Side-chain replacements in a minibinder against a bacterial PadR-family protein

Target, a transcription regulator PadR N-terminal domain-containing protein: MANEKKLDCVILGLLNHEDLTGYEIKKRIDTVLKYFWGASYGSIYPTLSNLVDRGLAIKREDTESKRKKQIYTITEDGRNYLKNWLTLPVEKDEIRFETLLKVFFGGGQDTEYTLSHIEAFQSKTEKELSALLEYKKTLKSCLNEDDAHKYYLLTVKFGIKTYHAYLSWCKKSKKILRKSED

Starting minibinder, 92 residues: MSDLEILYEEIKEMLKEAIKDPNVDMDDVIKLEMKVYKYAKSSDNDDQIRKFIRLLEEIKKQDDGSDEDFQFIIDSMLEFLRARLRRNRRRR

Computed backbone of the complex, before any changes:
């Protein structure tokens, strides 16, 4: 129930900026939200259908596209719903790292297994940091016209600092484990 | 024909037609995705779930990939079904 409400407002927040298809919503989540909001994408079209049924969004056909794509637009009721949700206290922030679980409990295993988990985490983090640095460039170069870009930059700066901290931890932890092998 | 076999044939017919005909309405494809979502929420018939997965994987291979919304809908259906299989295995 709480997670469904959050996905509603993620989608409405994206639609408040521009009209989008379900695929374009997915792309925005993958590029601009993924570093702090990981979610299964399987619920996007069910959630969009529910938002339309509730009058929080409307859909229309894009007559210029193959298969008459469905484009979604936030309604005034949708904007009011989003505004209300934004005023509510944060209920929960969740952080779960399977990498850290396997490191925490890794003492009984061959050190190479723990090193491999840290290496995989480092590689993923480097890839995500590179993407986020590119997004930062886009936000800075594009437009002073949209006040929303200022708020987007706040979350991007958080992500960049976080990924740098992860990489620093990876480097230091591998040094510790490799010295232990001696 | 059971309700599940009817849904299977409906998905097969519609999605294979969508590959061939650019005039197939995306709203009809979305309606099928909604039916798969509903089915995947409660099904414990792993053999039937795997049949749906194989069908969707075949359709995805036959499609040329040029329509990103169509590809995303197929991927969403696959995600629903694969997640249900994982939940069903944990009960064992």
């Amino acid at each position: 129930m709480a997670n469904e409400k959050k996905l509603d407002c993620v989608i409405l927040g994206l639609l408040n900026h521009e009209d989008l298809t379900g695929y374009e919503i997915k792309k925005r989540i993958d590029t601009v939200l993924k570093y702090f909001w990981g979610a299964s994408y399987g619920s996007i079209y069910p959630t969009l259908s529910n938002l339309v049924d509730r009058g929080l969004a409307i859909k229309r056909e894009d007559t210029e596209s193959k298969r008459k794509k469905q484009i979604y637009t936030i309604t005034e009721d949708g904007r009011n719903y989003l505004k209300n949700w934004l005023t509510l206290p944060v209920e929960k922030d969740e952080i779960r790292f399977e990498t850290l679980l396997k490191v925490f409990f890794g003492g009984g295993q061959d050190t190479e297994y723990t090193l491999s988990h840290i290496e995989a985490f480092q590689s993923k983090t480097e890839k995500e940091l590179s993407a986020l640095l590119e997004y930062k460039k886009t936000l800075k170069s594009c437009l002073n016209e949209d006040d929303a870009h200022k708020y987007y930059l706040l979350t991007v700066k958080f992500g960049i600092k976080t990924y740098h901290a992860y990489l620093s931890w990876c480097k230091k932890s591998k040094k510790i484990l490799r010295k232990s092998e001696d | 024909m059971s309700d599940l076999e009817i849904l299977y044939e409906e998905i097969k017919e519609m999605l294979k037609e969508a590959i061939k005909d650019p005039n197939v309405d995306m709203d009809d494809v979305i309606k099928l995705e909604m039916k798969v979502y509903k089915y995947a929420k409660s099904s414990d018939n792993d053999d039937q779930i795997r049949k749906f997965i194989r069908l969707l994987e075949e359709i995805k291979k036959q499609d040329d990939g040029s329509d990103e919304d169509f590809q995303f809908i197929i991927d969403s259906m696959l995600e629903f079904l694969r997640a249900r299989l994982r939940r069903n295995r944990r009960r064992r």

The target site comprises two helical segments, one bearing G22, Y23 and K26 and the other Y45, P46 and S49, with Y41, G42 and S43 leading into the latter. Alongside lie a basic loop, K66 to K69, and the strand residues K59 and Q70. The binder engages through helices 2 and 4 and nearby loops. All structures here, and every gain, loss or neutral effect, are computed estimates rather than measurements. Each candidate is made from, and compared with, the best design so far, called the template.

Candidate 1 changes I to L at position 30 and F to Y at position 70. Binder I30 rests against target Y45 and Q70, and binder F70 against target R67. Predicted affinity is about the same, so the starting design remains the template. The pose shifts and leucine misses target Q70, but the contacts with Y45 and R67 survive, perhaps because both replacements are conservative.

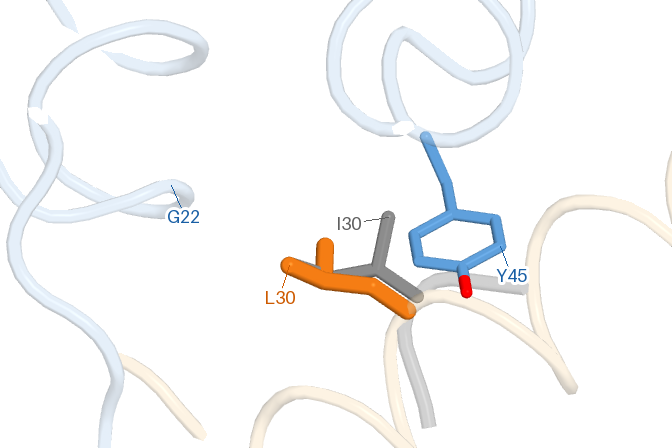
I to L at position 30 near target G22 and Y45, with the old binder laid onto the new pose (old side chain gray, new orange, target residues blue). These views use one predicted model apiece and draw its polar contacts as dashes; the text counts only contacts that most of the models share.

Candidate 2 combines I to V at position 19, D to N at 69 and E to A at 79. Binder I19 grazes target R67; D69 hydrogen-bonds to target T21 and the Y23 backbone and pairs with K69; binder E79 hydrogen-bonds to target S40 and the G42 backbone. Predicted binding is weaker, and the template stays. No reliable complex emerges. Removing two carboxylates may undo these polar links.

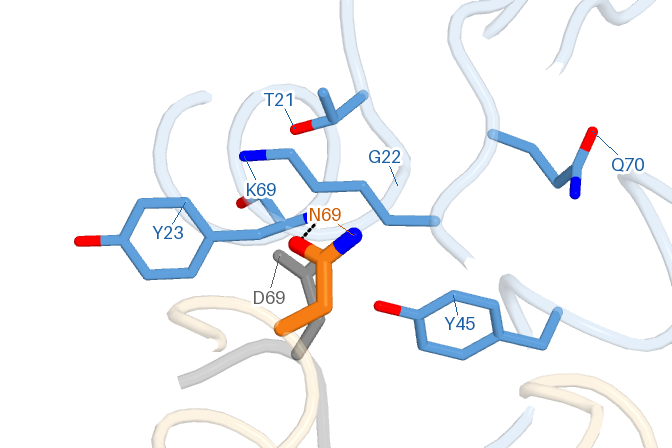
D to N at position 69, with target T21, Y23 and K69.

Candidate 3 changes M to L at position 34 and D to E at 69. Binder M34 lies against target P46 and S49, while D69 engages target T21, Y23 and K69. The calculation strongly favors the pair, which becomes the template. Leucine keeps methionine's partners. Glutamate stays against target Y23 but trades aspartate's polar links for a hydrogen bond to target Y45, and binder E68 gains one to Y23. The longer acid may suit these tyrosines, although neither replacement is isolated.

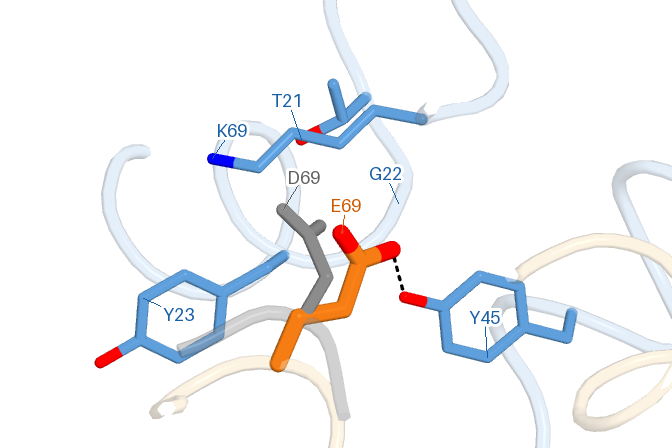
D to E at position 69, with target T21, Y23, Y45 and K69.

Candidate 4 introduces I to P at position 30 and F to N at 80. The isoleucine touches target Y45 and Q70, and the phenylalanine covers target G42 and P46. Predicted affinity is far lower, and the template is kept. The binder cannot be placed with confidence. Proline lacks a backbone amide hydrogen and may disrupt helix 2, but this candidate cannot apportion the loss.

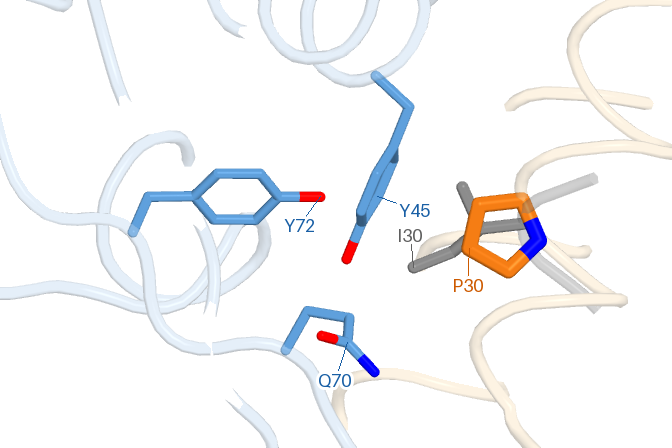
I to P at position 30, with target Y45, Q70 and Y72.

Candidate 5 changes S to I at position 76 and F to I at 80. The serine brushes target Y41 and G42, one helical turn from the phenylalanine on target G42 and P46. The combination is predicted to be very damaging and is dropped. Its binding geometry is uncertain, so contacts offer no explanation; two neighboring branched side chains may fit poorly together.

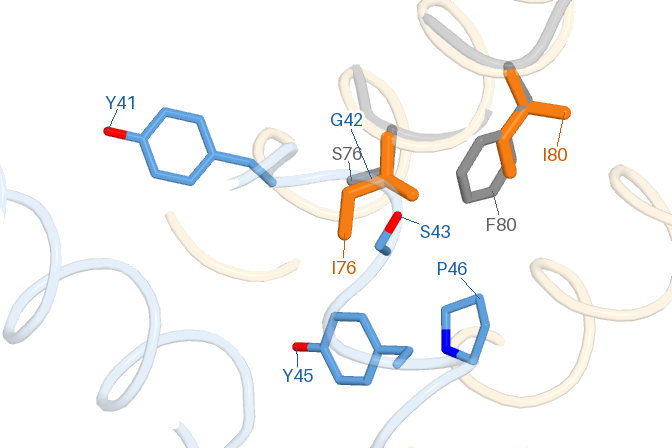
F to I at position 80 and S to I at 76, laid onto the template pose near target Y41, G42 and P46.

Candidate 6 carries E to K at position 68 and E to V at 69. These glutamates hydrogen-bond to target Y23 and Y45, respectively. The replacements are expected to reduce affinity greatly, and neither is kept. No dependable pose results. Losing two acids while adding a lysine may be costly beside so basic a target loop.

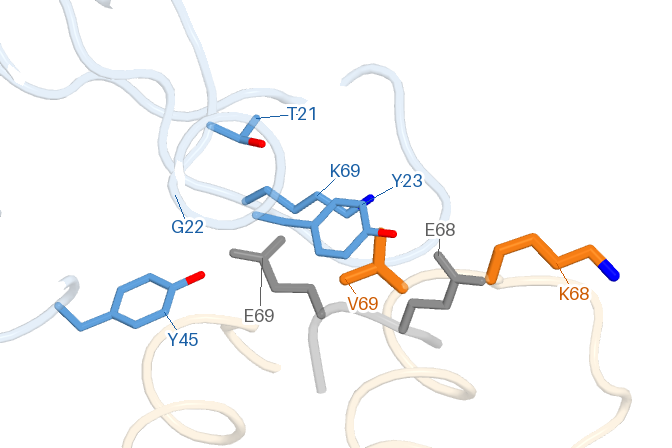
E to V at position 69 and E to K at 68, with target Y23, Y45 and K69.

Candidate 7 changes I to F at position 30 and Y to F at 37. The isoleucine meets target Y45 and Q70, and the tyrosine meets target P46. Predicted binding is much weaker, leaving the template unchanged. The complex is not confidently modelled. Crowding by a ring at position 30 is plausible, though the missing hydroxyl at 37 could contribute.

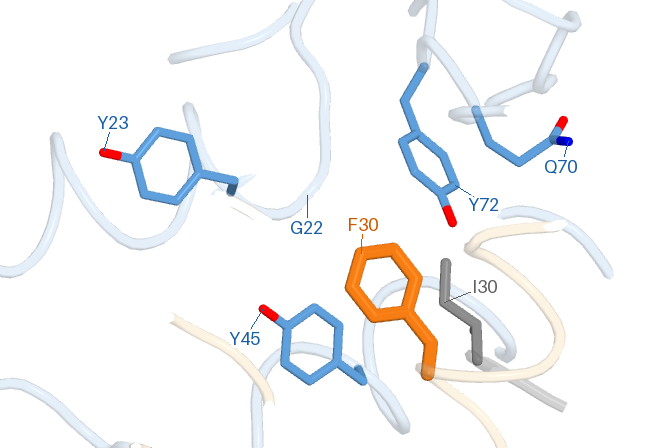
I to F at position 30, with target Y45, Q70 and Y72.

Candidate 8 combines D to N at position 27, E to L at 68 and E to F at 69. The aspartate forms a salt bridge with target K59 and touches Q70; the glutamates bond to target Y23 and Y45. This set is strongly disfavored by the calculation and is discarded. No trustworthy arrangement is found, possibly because acids are removed from both binding helices at once.

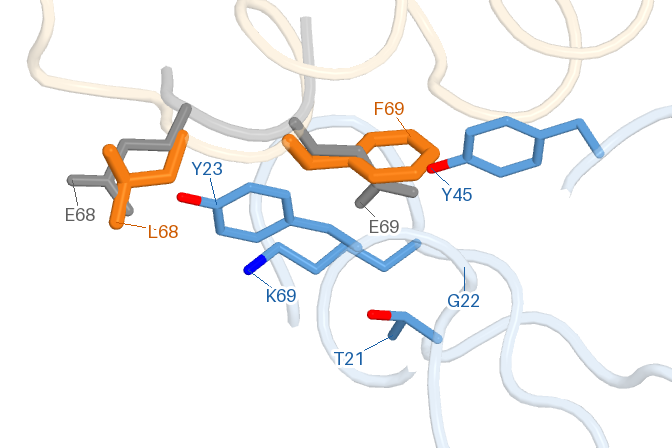
E to F at position 69 and E to L at 68, laid onto the template pose near target Y23 and Y45.

Candidate 9 changes L to V at position 34, S to I at 76 and F to N at 80. The leucine contacts target P46 and S49, the serine skims Y41 and G42, and the phenylalanine covers G42 and P46. Predicted affinity is higher, and all three enter the template. Valine now meets target Y45 and P46, isoleucine lies against Y41, G42 and Y45, and asparagine hydrogen-bonds to the G42 backbone. Binder Y37 also reaches target G42 and S43. Binder I76 and N80 each appeared in a strongly disfavored candidate, so context seems to matter: added bulk at 76 may need smaller neighbors.

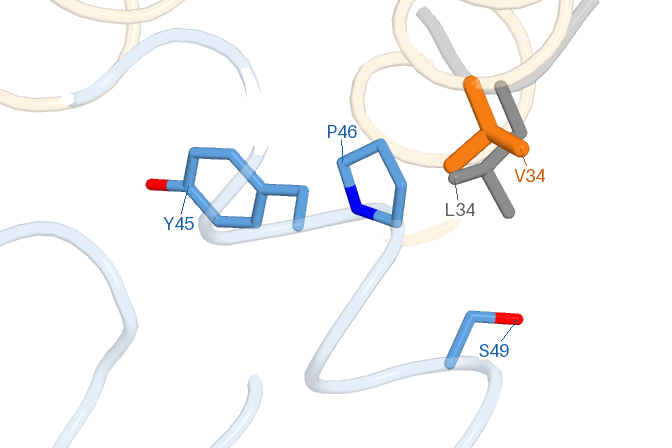
L to V at position 34, with target Y45, P46 and S49.

Candidate 10 changes V to L at position 34 and F to D at 70. The valine touches target Y45 and P46, and the phenylalanine leans on target R67. The pair is expected to reduce affinity and is not retained. Leucine regains target S49 and aspartate forms a salt bridge with R67, but binder E69 and N80 lose their hydrogen bonds to the target backbone. These losses may outweigh the new charge pair.

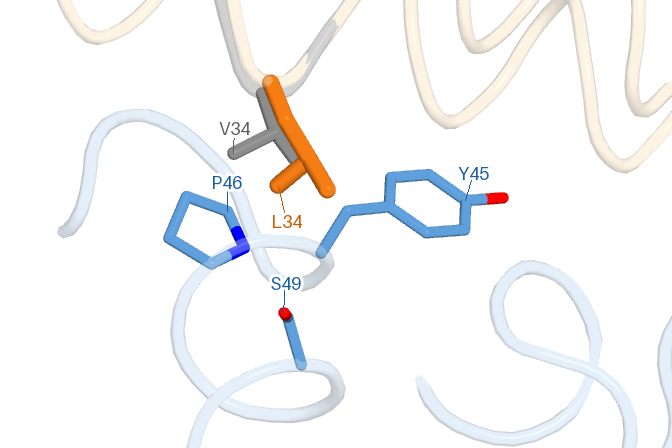
V to L at position 34, with target Y45, P46 and S49.

Candidate 11 carries E to W at position 69 and F to L at 70. The glutamate hydrogen-bonds to target Y45 and the Y23 backbone, while the phenylalanine contacts R67. Predicted binding is far weaker, so the template stands. Tryptophan touches target Y23 and K69 without those hydrogen bonds, and leucine scarcely reaches R67. Binder M26 also loses its backbone bond to target R67. Extra bulk apparently cannot substitute for these interactions.

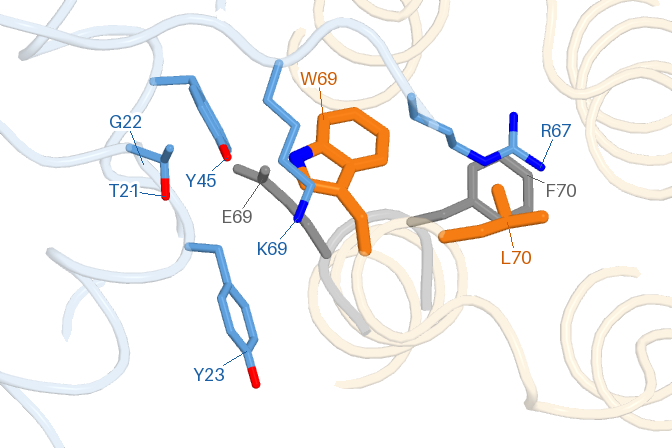
E to W at position 69 and F to L at 70, with target Y23, Y45, R67 and K69.

Candidate 12 combines D to V at position 27, E to D at 33 and E to K at 68. Binder D27 pairs with target K59, E33 lightly touches target G42, Y45 and P46, and binder E68 bonds to target Y23. The calculation heavily disfavors this candidate, which is set aside. Its pose is unresolved. As with candidates 6 and 8, a less negative binder may match the basic site poorly.

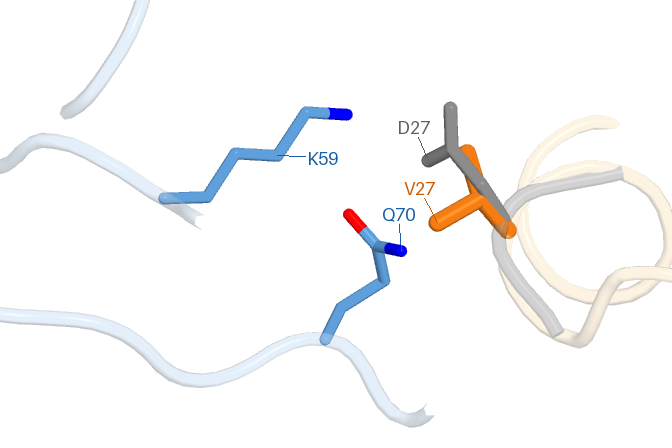
D to V at position 27, laid onto the template pose near target K59 and Q70.

Candidate 13 changes E to N at position 33 and I to A at 73. The glutamate only grazes target G42, Y45 and P46, and the isoleucine sits against Y45. The pair is predicted to be advantageous and is carried forward. Both new residues contact target Y45, while binder P22 and D63 gain a backbone hydrogen bond and a salt bridge, respectively, with target R67. Smaller side chains around the tyrosine may let the binder settle closer.

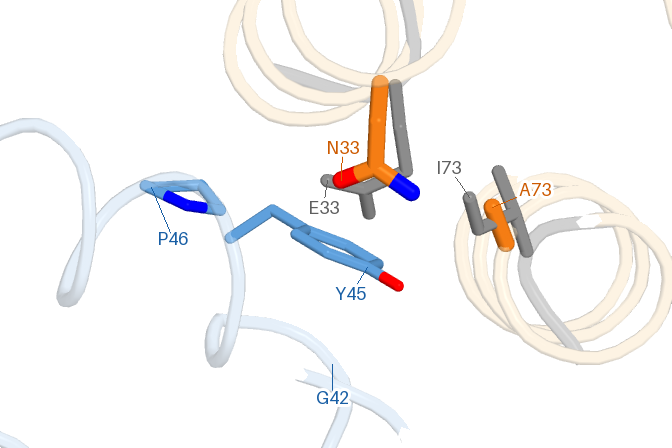
E to N at position 33 and I to A at 73, with target G42, Y45 and P46.

Candidate 14 introduces Y to F at position 37, F to L at 70 and F to M at 72. Binder Y37 covers target G42, S43 and P46; binder F70 meets target R67; and F72 nestles among target G22, Y23, K26, Y41, I44 and Y45. Predicted affinity is lower, and the template is unchanged. Position 37 keeps its partners, but leucine hardly meets target R67 and methionine loses G22, Y41 and I44. The rings at 70 and 72 probably fill these surfaces better.

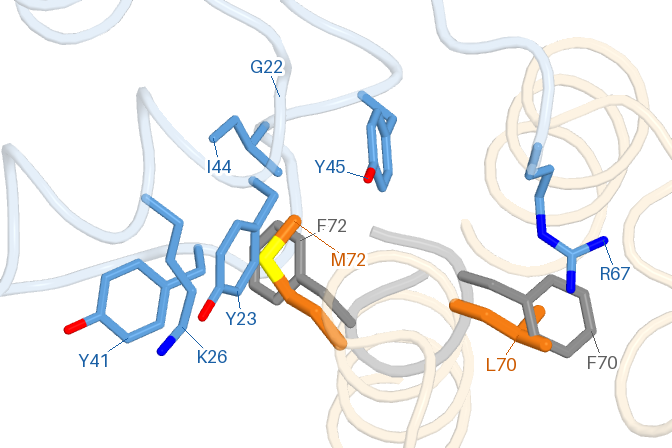
F to M at position 72 and F to L at 70, with target Y23, K26, Y41, Y45 and R67.

Candidate 15 changes N to G at position 33 and E to Q at 68. The asparagine contacts target Y45, and the glutamate hydrogen-bonds to Y23. The replacements are predicted to be tolerated, with no clear gain, so the template stays. Glycine makes no lasting contact, but binder V34 picks up target Y45. Glutamine preserves the bond to target Y23, suggesting that charge is not essential at 68.

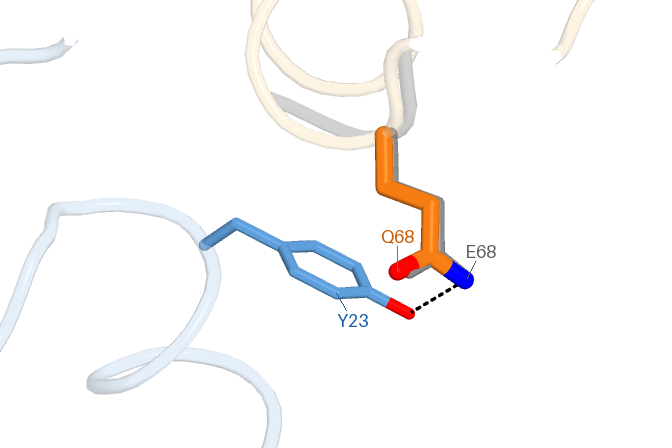
E to Q at position 68, with target Y23.

The best design overall is candidate 13, with far stronger predicted binding than the start and a confidently modelled interface. It carries N33, V34, E69, A73, I76 and N80.

Final minibinder: MSDLEILYEEIKEMLKEAIKDPNVDMDDVIKLNVKVYKYAKSSDNDDQIRKFIRLLEEIKKQDDGSDEEFQFAIDIMLENLRARLRRNRRRR

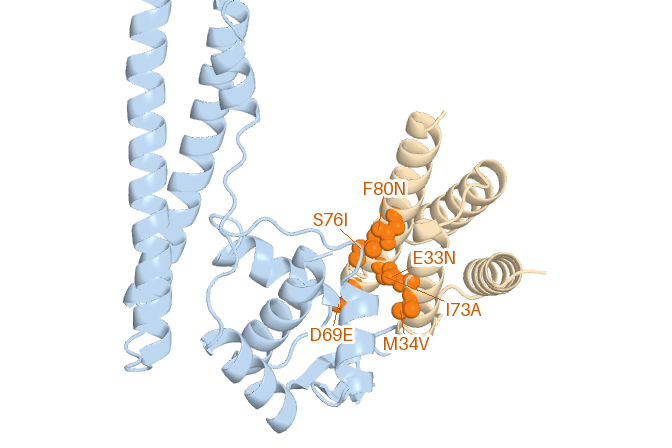
The final complex, with the target pale blue, the binder pale orange and side chains that differ from the start as orange spheres.

The predictions favor a binder that surrounds target Y23 and Y45. On helix 4, this means an aromatic F72, a glutamate at 69 bonding to target Y45 and nearby backbone, and a hydrogen-bonding side chain at 68. Binder I30 and I76 and the compact N33 and A73 flank target Y45, while binder V34, Y37 and the polar N80 cover the target from G42 to P46. The target's basic edge is matched by acids at binder positions 25, 27, 63 and 67, with the F70 ring and M26 backbone holding target R67. Although replacements were assessed only in combination, the predictions argue against proline or an aromatic ring at 30, hydrophobic residues at 69, non-aromatic residues at 70 or 72, paired isoleucines at 76 and 80, and removing several interface acids together.